Fitting a nanobody to a sensory box histidine kinase/response regulator

An exposed patch of greasy side chains bordered by charges poses an awkward problem: a binder must displace water without burying a polar group that has no partner. This site, on a sensory box sensor histidine kinase/response regulator from Sagittula, combined nonpolar strand and helix residues with an acidic loop. All structures and binding changes below were computed, and none was measured at the bench.

Target sequence: MPDKRVLIVDDNADLARLMAEICRVLGHDALVAQDLNSGLEALTAGPRVALTLVDVSLPGGRNGFDFVDQARAIQPDLVYALMSGLGSSAERPAHHEDTTVLQKPIPMDQLKAILGGLKKAP

Starting nanobody: QVQLQESGGGLVQAGGSLRLTCALSERLDGSARLGWFRQPPGKEREFVASLSESSGRTHYTDSVKGRFTISRDNAENTLYLQMNSLKTEDTAVYYCAAGYLFGPGSEEAYHYWGQGTQVTVSS

Predicted structure:
Amino acid sequence: MPDKRVLIVDDNADLARLMAEICRVLGHDALVAQDLNSGLEALTAGPRVALTLVDVSLPGGRNGFDFVDQARAIQPDLVYALMSGLGSSAERPAHHEDTTVLQKPIPMDQLKAILGGLKKAP
Amino acid sequence: QVQLQESGGGLVQAGGSLRLTCALSERLDGSARLGWFRQPPGKEREFVASLSESSGRTHYTDSVKGRFTISRDNAENTLYLQMNSLKTEDTAVYYCAAGYLFGPGSEEAYHYWGQGTQVTVSS
Repeated sequence: MPDKRVLIVDDNADLARLMAEICRVLGHDALVAQDLNSGLEALTAGPRVALTLVDVSLPGGRNGFDFVDQARAIQPDLVYALMSGLGSSAERPAHHEDTTVLQKPIPMDQLKAILGGLKKAP
Repeated sequence: QVQLQESGGGLVQAGGSLRLTCALSERLDGSARLGWFRQPPGKEREFVASLSESSGRTHYTDSVKGRFTISRDNAENTLYLQMNSLKTEDTAVYYCAAGYLFGPGSEEAYHYWGQGTQVTVSS
């Protein structure tokens, strides 16, 4: 059984599936959603989502910051990061100045550290 | 692999002060979040304070607001927790932590952890 569930929200289906496969190889259940609405549905669809990784750019003129604003209303203790080809240089709303924006692609050592932390605290 | 090492713990009288130090073995990038957690005797580990590298914004658990200050020294790659007006309920093992996720009070946001330093506040 996977230890923790990861939600990946990215409209690039091939990249999202690759990230989900990496999560599964590293021992974590993973879900993929390709837009804001399906991502929000996934948060409520089963076991608690321990980590959400969401692309800054989403279909229909939507963005990952809007997604996490709405997701936090559903799961106030949401743990997340945004992803962007621009990384920490991505433009962001004023109320998100301390929100993490990771560089796409996420370096493997960084992804392993992130996923390793989901299993247990010391 | 980033390693974290706490120091500065010890025995202190109530009302006193301590400064905890956390040395990081290498520099984390500007996406990092740094934090302090504590485990009181017989209790679960709980959030104390966090600092966002990208914004400098800090968060504190309610019971330490106004008494504790999280800060860091980039030149020495060091995180601090200044603890003032200490109370007996502050007695705990204190852990520094670092991670790349947003979730300042959630242990799941942090993936590098120190081994802890004991703080004992006597009346």

Numbering is sequential along each chain rather than by an antibody scheme. Every replacement was in the binder, and each round was built on and compared with the best design so far, called the template.

Round 1 made R33I + F102V. In CDR1, R33 had formed a hydrogen bond and a salt bridge with target D98; in CDR3, F102 had rested against target Y80 and D98. Predicted affinity was essentially unchanged, so the template stood. I33 found no lasting partner, but V102 kept a backbone hydrogen bond to target Y80 and reached T99. The R33 salt bridge thus seemed dispensable.

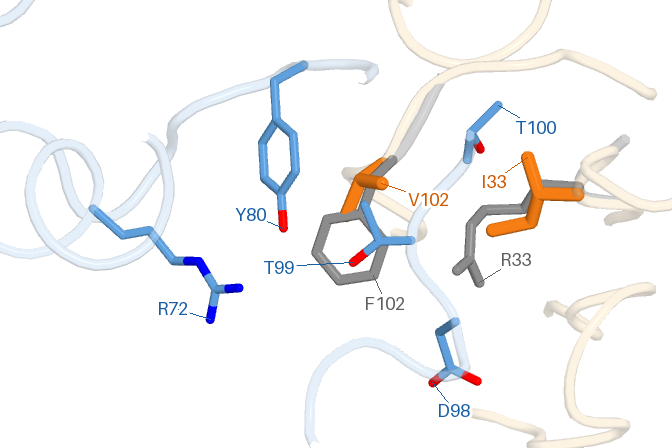
R33I + F102V near target Y80, D98 and T99, with old side chains gray, new ones orange and target residues blue. These views use one predicted model apiece and draw its polar contacts as dashes; a bond that most other predictions lack is treated as absent in the text.

Round 2 made Y100H + L101F in CDR3. Y100 had lain against target Q110 and I114, and L101 against target L51, V79 and I114. The variant was predicted to bind less avidly and was dropped. F101 added target Y80 and A81, while H100 traded its packing for a backbone hydrogen bond to target T100. Lost cover over the helix, or crowding by F101, may have outweighed the additions.

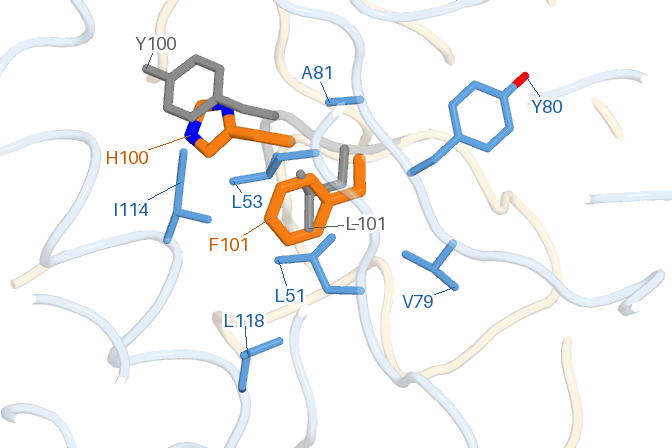
Y100H + L101F near target L51, V79 and I114.

Round 3 made R57K + E108P. R57, in CDR2, had touched target D98 and paired with E97; E108, in CDR3, had paired with target K4 and R48. Computed affinity came out even, leaving the template in place. K57 retained only target D98, and P108 touched target A121. These exposed salt bridges probably contributed little, since water solvates such charges well.

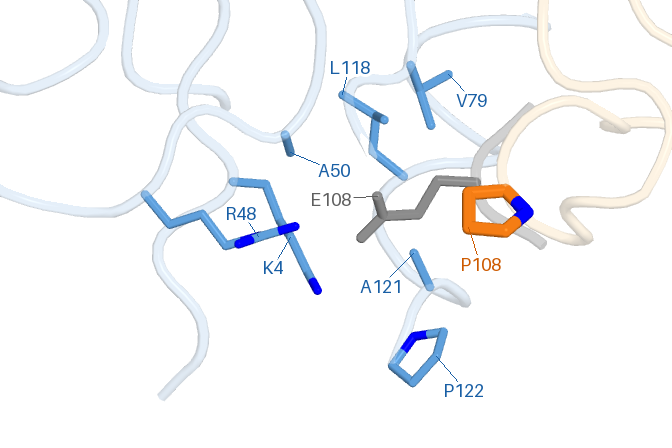
E108P near target K4, R48 and A121.

Round 4 made H59A + L101Y. H59, in CDR2, had only grazed target D98, whereas L101 sat among target L51, V79 and I114. The prediction was far worse, and the pair was discarded. No reliable complex emerged, though a bulky, hydroxyl-bearing ring in that nonpolar hollow was a plausible cause.

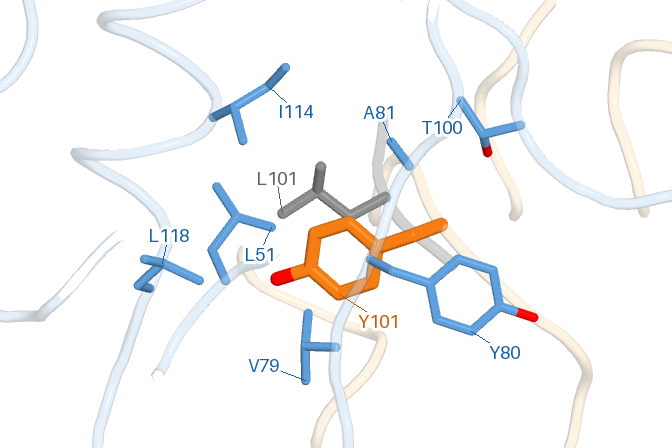
L101Y near target L51, V79 and I114.

Round 5 made S55G + Y100F. S55, in CDR2, had touched target E97 and D98, and Y100 target Q110 and I114. For predicted binding this proved a non-event, and the template stayed. G55 scarcely reached target E97; F100 kept target Q110 and made a backbone hydrogen bond to T100. Neither hydroxyl appeared essential.

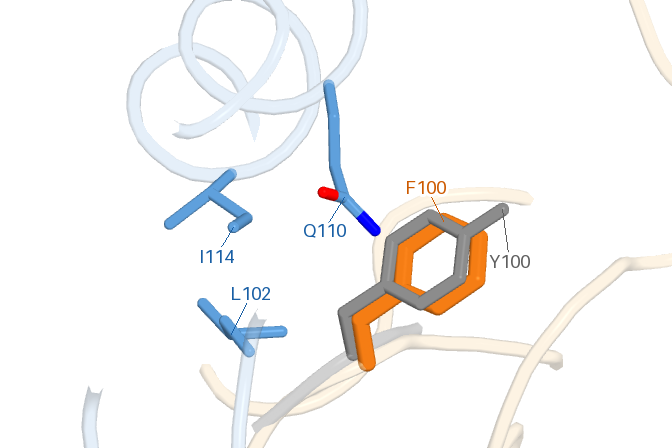
Y100F near target L102, Q110 and I114.

Round 6 made Y100D + L101Y, replacing neighbors that both leaned on target I114. The calculation suggested much poorer binding, and the variant was rejected. Its placement was too uncertain to read contacts, but a carboxylate would be costly to bury against the helix, and Y101 remained suspect.

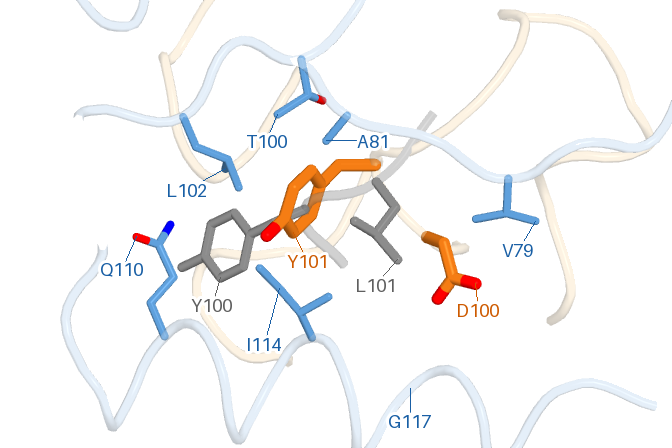
Y100D + L101Y near target V79, Q110 and I114.

Round 7 made Y100I + L101Y at the same two contacts with target I114. Predicted affinity was greatly reduced, so the template held. Again there was no dependable pose. Three different partners had now accompanied L101Y to the same result, implicating the tyrosine, although it was never tested alone.

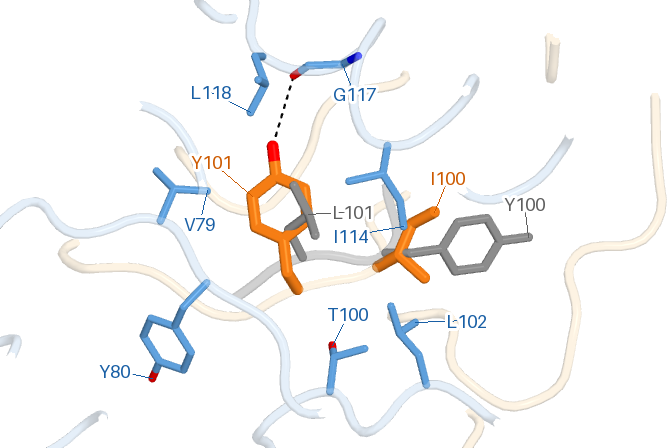
Y100I + L101Y near target V79, I114 and L118.

Round 8 made R57V + E108L, at the residues that paired with target E97 and with target K4 and R48. The variant was expected to bind more avidly and became the template. V57 lay against target E97 and D98, L108 settled on target V79 and A121, and binder H59 gained a hydrogen bond to target D98 as R33 lost its salt bridge. Extending the nonpolar contact probably repaid the lost ion pairs, though the two replacements were not separated.

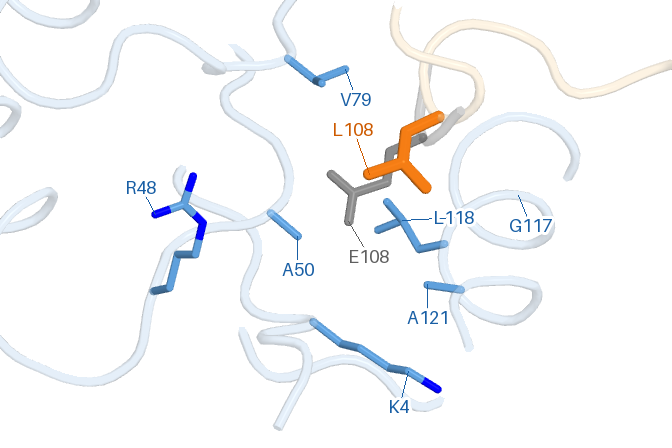
E108L near target K4, V79 and A121.

Round 9 made S31Q + G103Y. S31, in CDR1, had brushed target T100, V101, L102 and Q110; G103, in CDR3, had brushed target L78 and V79. Computed affinity came out far behind, and both were dropped. Q31 reached target S88 and Y103 target D77 and V79, but binder D29 lost a hydrogen bond to target Q110. Either larger side chain might have strained its loop.

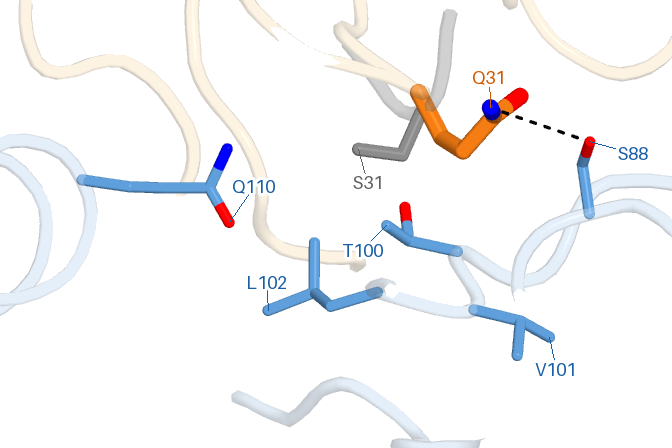
S31Q near target S88, T100 and Q110.

Round 10 made L101G + L108K, exchanging two leucines that shared target V79. The predicted verdict was much worse, and the template was retained. No trustworthy complex was obtained. Glycine would leave the hollow empty, while lysine would put a charge on nonpolar surface near the basic target R48.

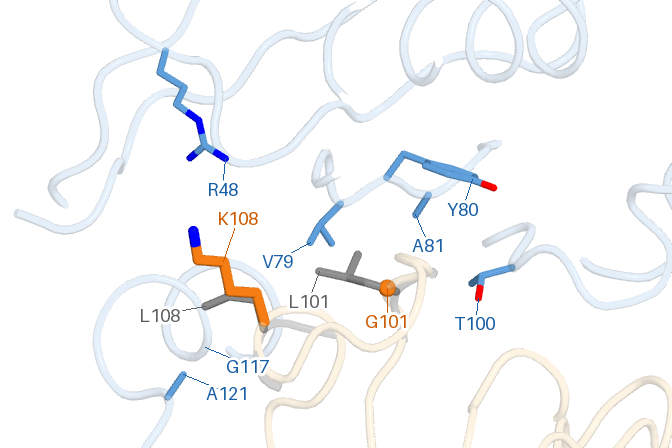
L101G + L108K near target R48, V79 and A121.

Round 11 made L101H + F102M. L101 had touched target L51, V79 and I114, and F102 target Y80 and D98. This was a large loss for modelled binding and went no further. M102 preserved the backbone bond to target Y80, but H101 no longer reached target I114. Since valine had been tolerated at 102, the polar imidazole at 101 was the likelier cause.

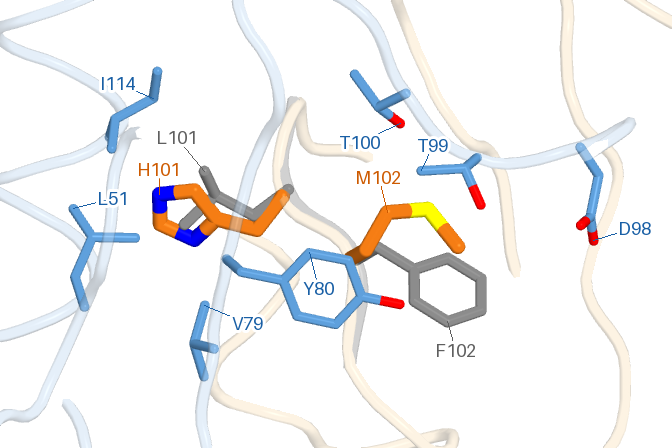
L101H + F102M near target L51, Y80 and I114.

Round 12 made F102L + L108D. F102 had covered target Y80 and D98, and L108 target V79 and A121. The model suggested poorer binding, so the template stayed. L102 held target Y80 and touched T99 and T100, while D108 lost target A121. A short carboxylate was probably a poor substitute for leucine on this surface.

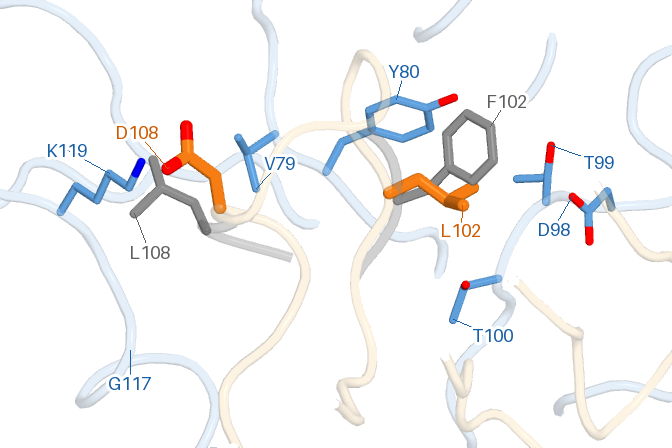
F102L + L108D near target V79, Y80 and T99.

Round 13 made G30S + S54R, at CDR1 and CDR2 positions that had hardly touched target S88. Predicted affinity improved, and this variant became the template. S30 hydrogen-bonded to target S88; R54 bonded to the backbone of that serine, paired with target E97 and lay against R92. These added contacts apparently outweighed the closeness of two positive charges.

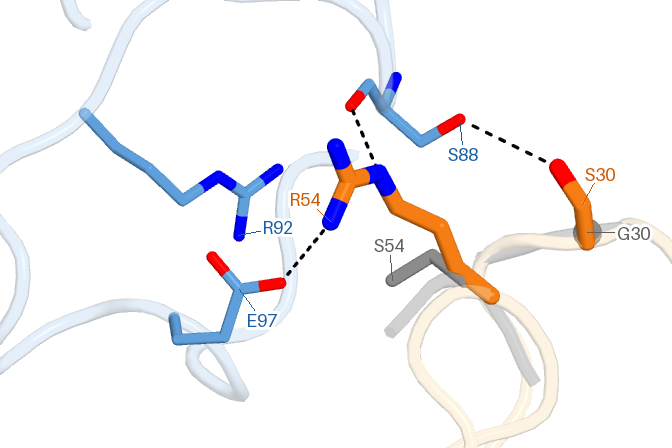
G30S + S54R near target S88, R92 and E97.

Round 14 made Y100S + L108M. In this template Y100 covered target L102, Q110 and I114, and L108 target V79, L118 and A121. The variant was predicted to bind far less avidly and was set aside. S100 merely skimmed the surface, whereas M108 kept target V79 and L118. Losing the ring was therefore the more likely explanation.

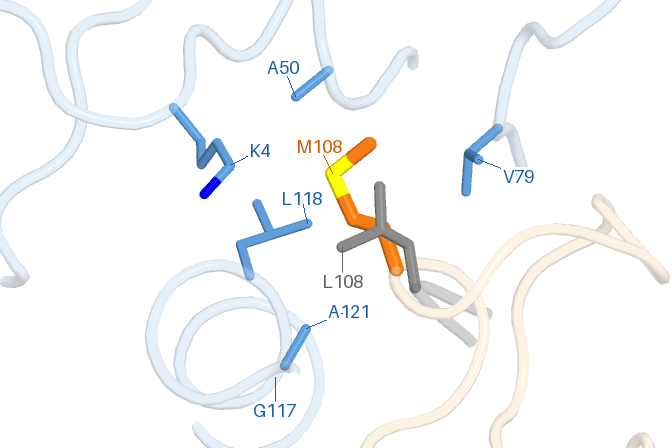
L108M near target V79, L118 and A121.

Round 15 made S31G + R33G. S31 had lightly touched the target around T100, and R33 had hydrogen-bonded to the backbone of target D98. Computed affinity came out behind, and the template stood. G31 made only glancing contact and G33 none that lasted. Because I33 had lost the same bond without evident penalty, a floppier CDR1 may have mattered more.

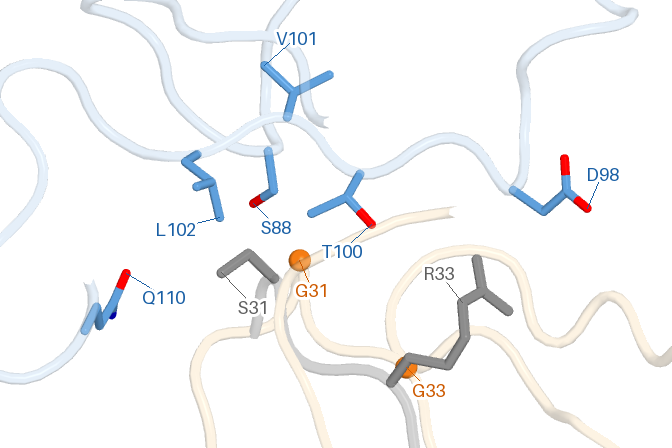
S31G + R33G near target S88, D98 and T100.

Round 16 made S31V + F102Y. S31 had little hold on the target, while F102 lay on target Y80, D98 and T99. The prediction was better, and the variant became the template. Y102 kept the backbone bond to target Y80 and reached R72, and binder A32 and Y100 engaged target T100. V31 had no persistent contact, and the bond from S30 and salt bridge from R54 disappeared. Tyrosine plausibly suited this polar rim, although V31 may have helped indirectly.

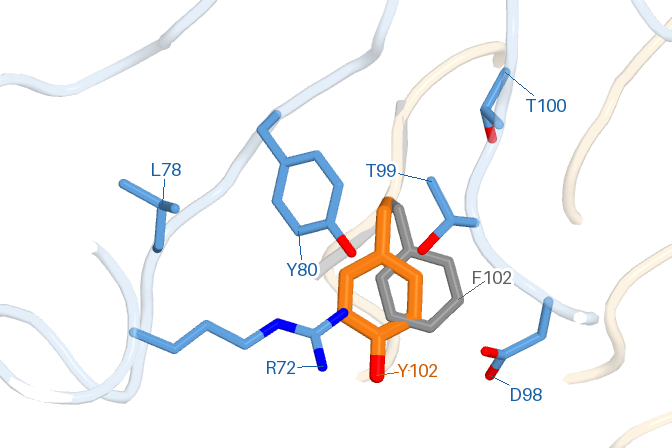
F102Y near target R72, Y80 and D98.

Round 17 made S55Y + Y102G. S55 had touched target E97, and Y102 target R72, Y80 and D98. This was a large loss for predicted binding, and the template was kept. Y55 added target R92, but G102 retained only its backbone bond, which probably could not anchor the loop without side-chain packing.

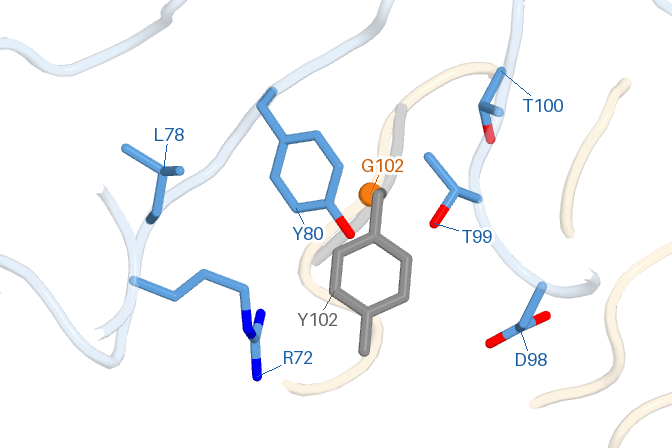
Y102G near target R72, Y80 and D98.

The best design was that of round 16, carrying G30S + S31V + S54R + R57V + F102Y + E108L. It had a confidently modelled interface and was predicted to bind far better than the start.

Final nanobody: QVQLQESGGGLVQAGGSLRLTCALSERLDSVARLGWFRQPPGKEREFVASLSERSGVTHYTDSVKGRFTISRDNAENTLYLQMNSLKTEDTAVYYCAAGYLYGPGSELAYHYWGQGTQVTVSS

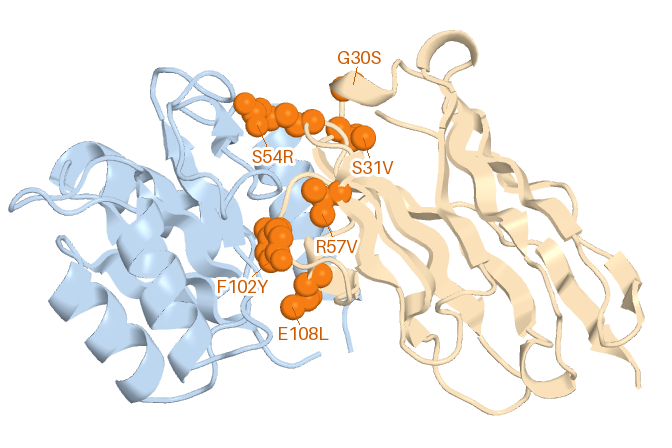
The final complex, with the target pale blue, the binder pale orange and side chains differing from the start as orange spheres.

The predictions favored an interface carried by CDR3: an aromatic ring at 100 over target Q110 and I114, leucine at 101 among target L51, V79 and I114, and leucine at 108 on target V79, L118 and A121. At 102 they favored a backbone bond to target Y80 supported by a side chain, with tyrosine in the best design. Around the rim they favored arginine at 54 and valine at 57 near target E97, each introduced with a partner, while the original salt bridges seemed expendable. They disfavored variants with polar, bulkier or absent side chains at 101, small polar residues at 100, lysine or aspartate in place of L108, glycine at 102 or at both 31 and 33, and glutamine at 31 combined with tyrosine at 103.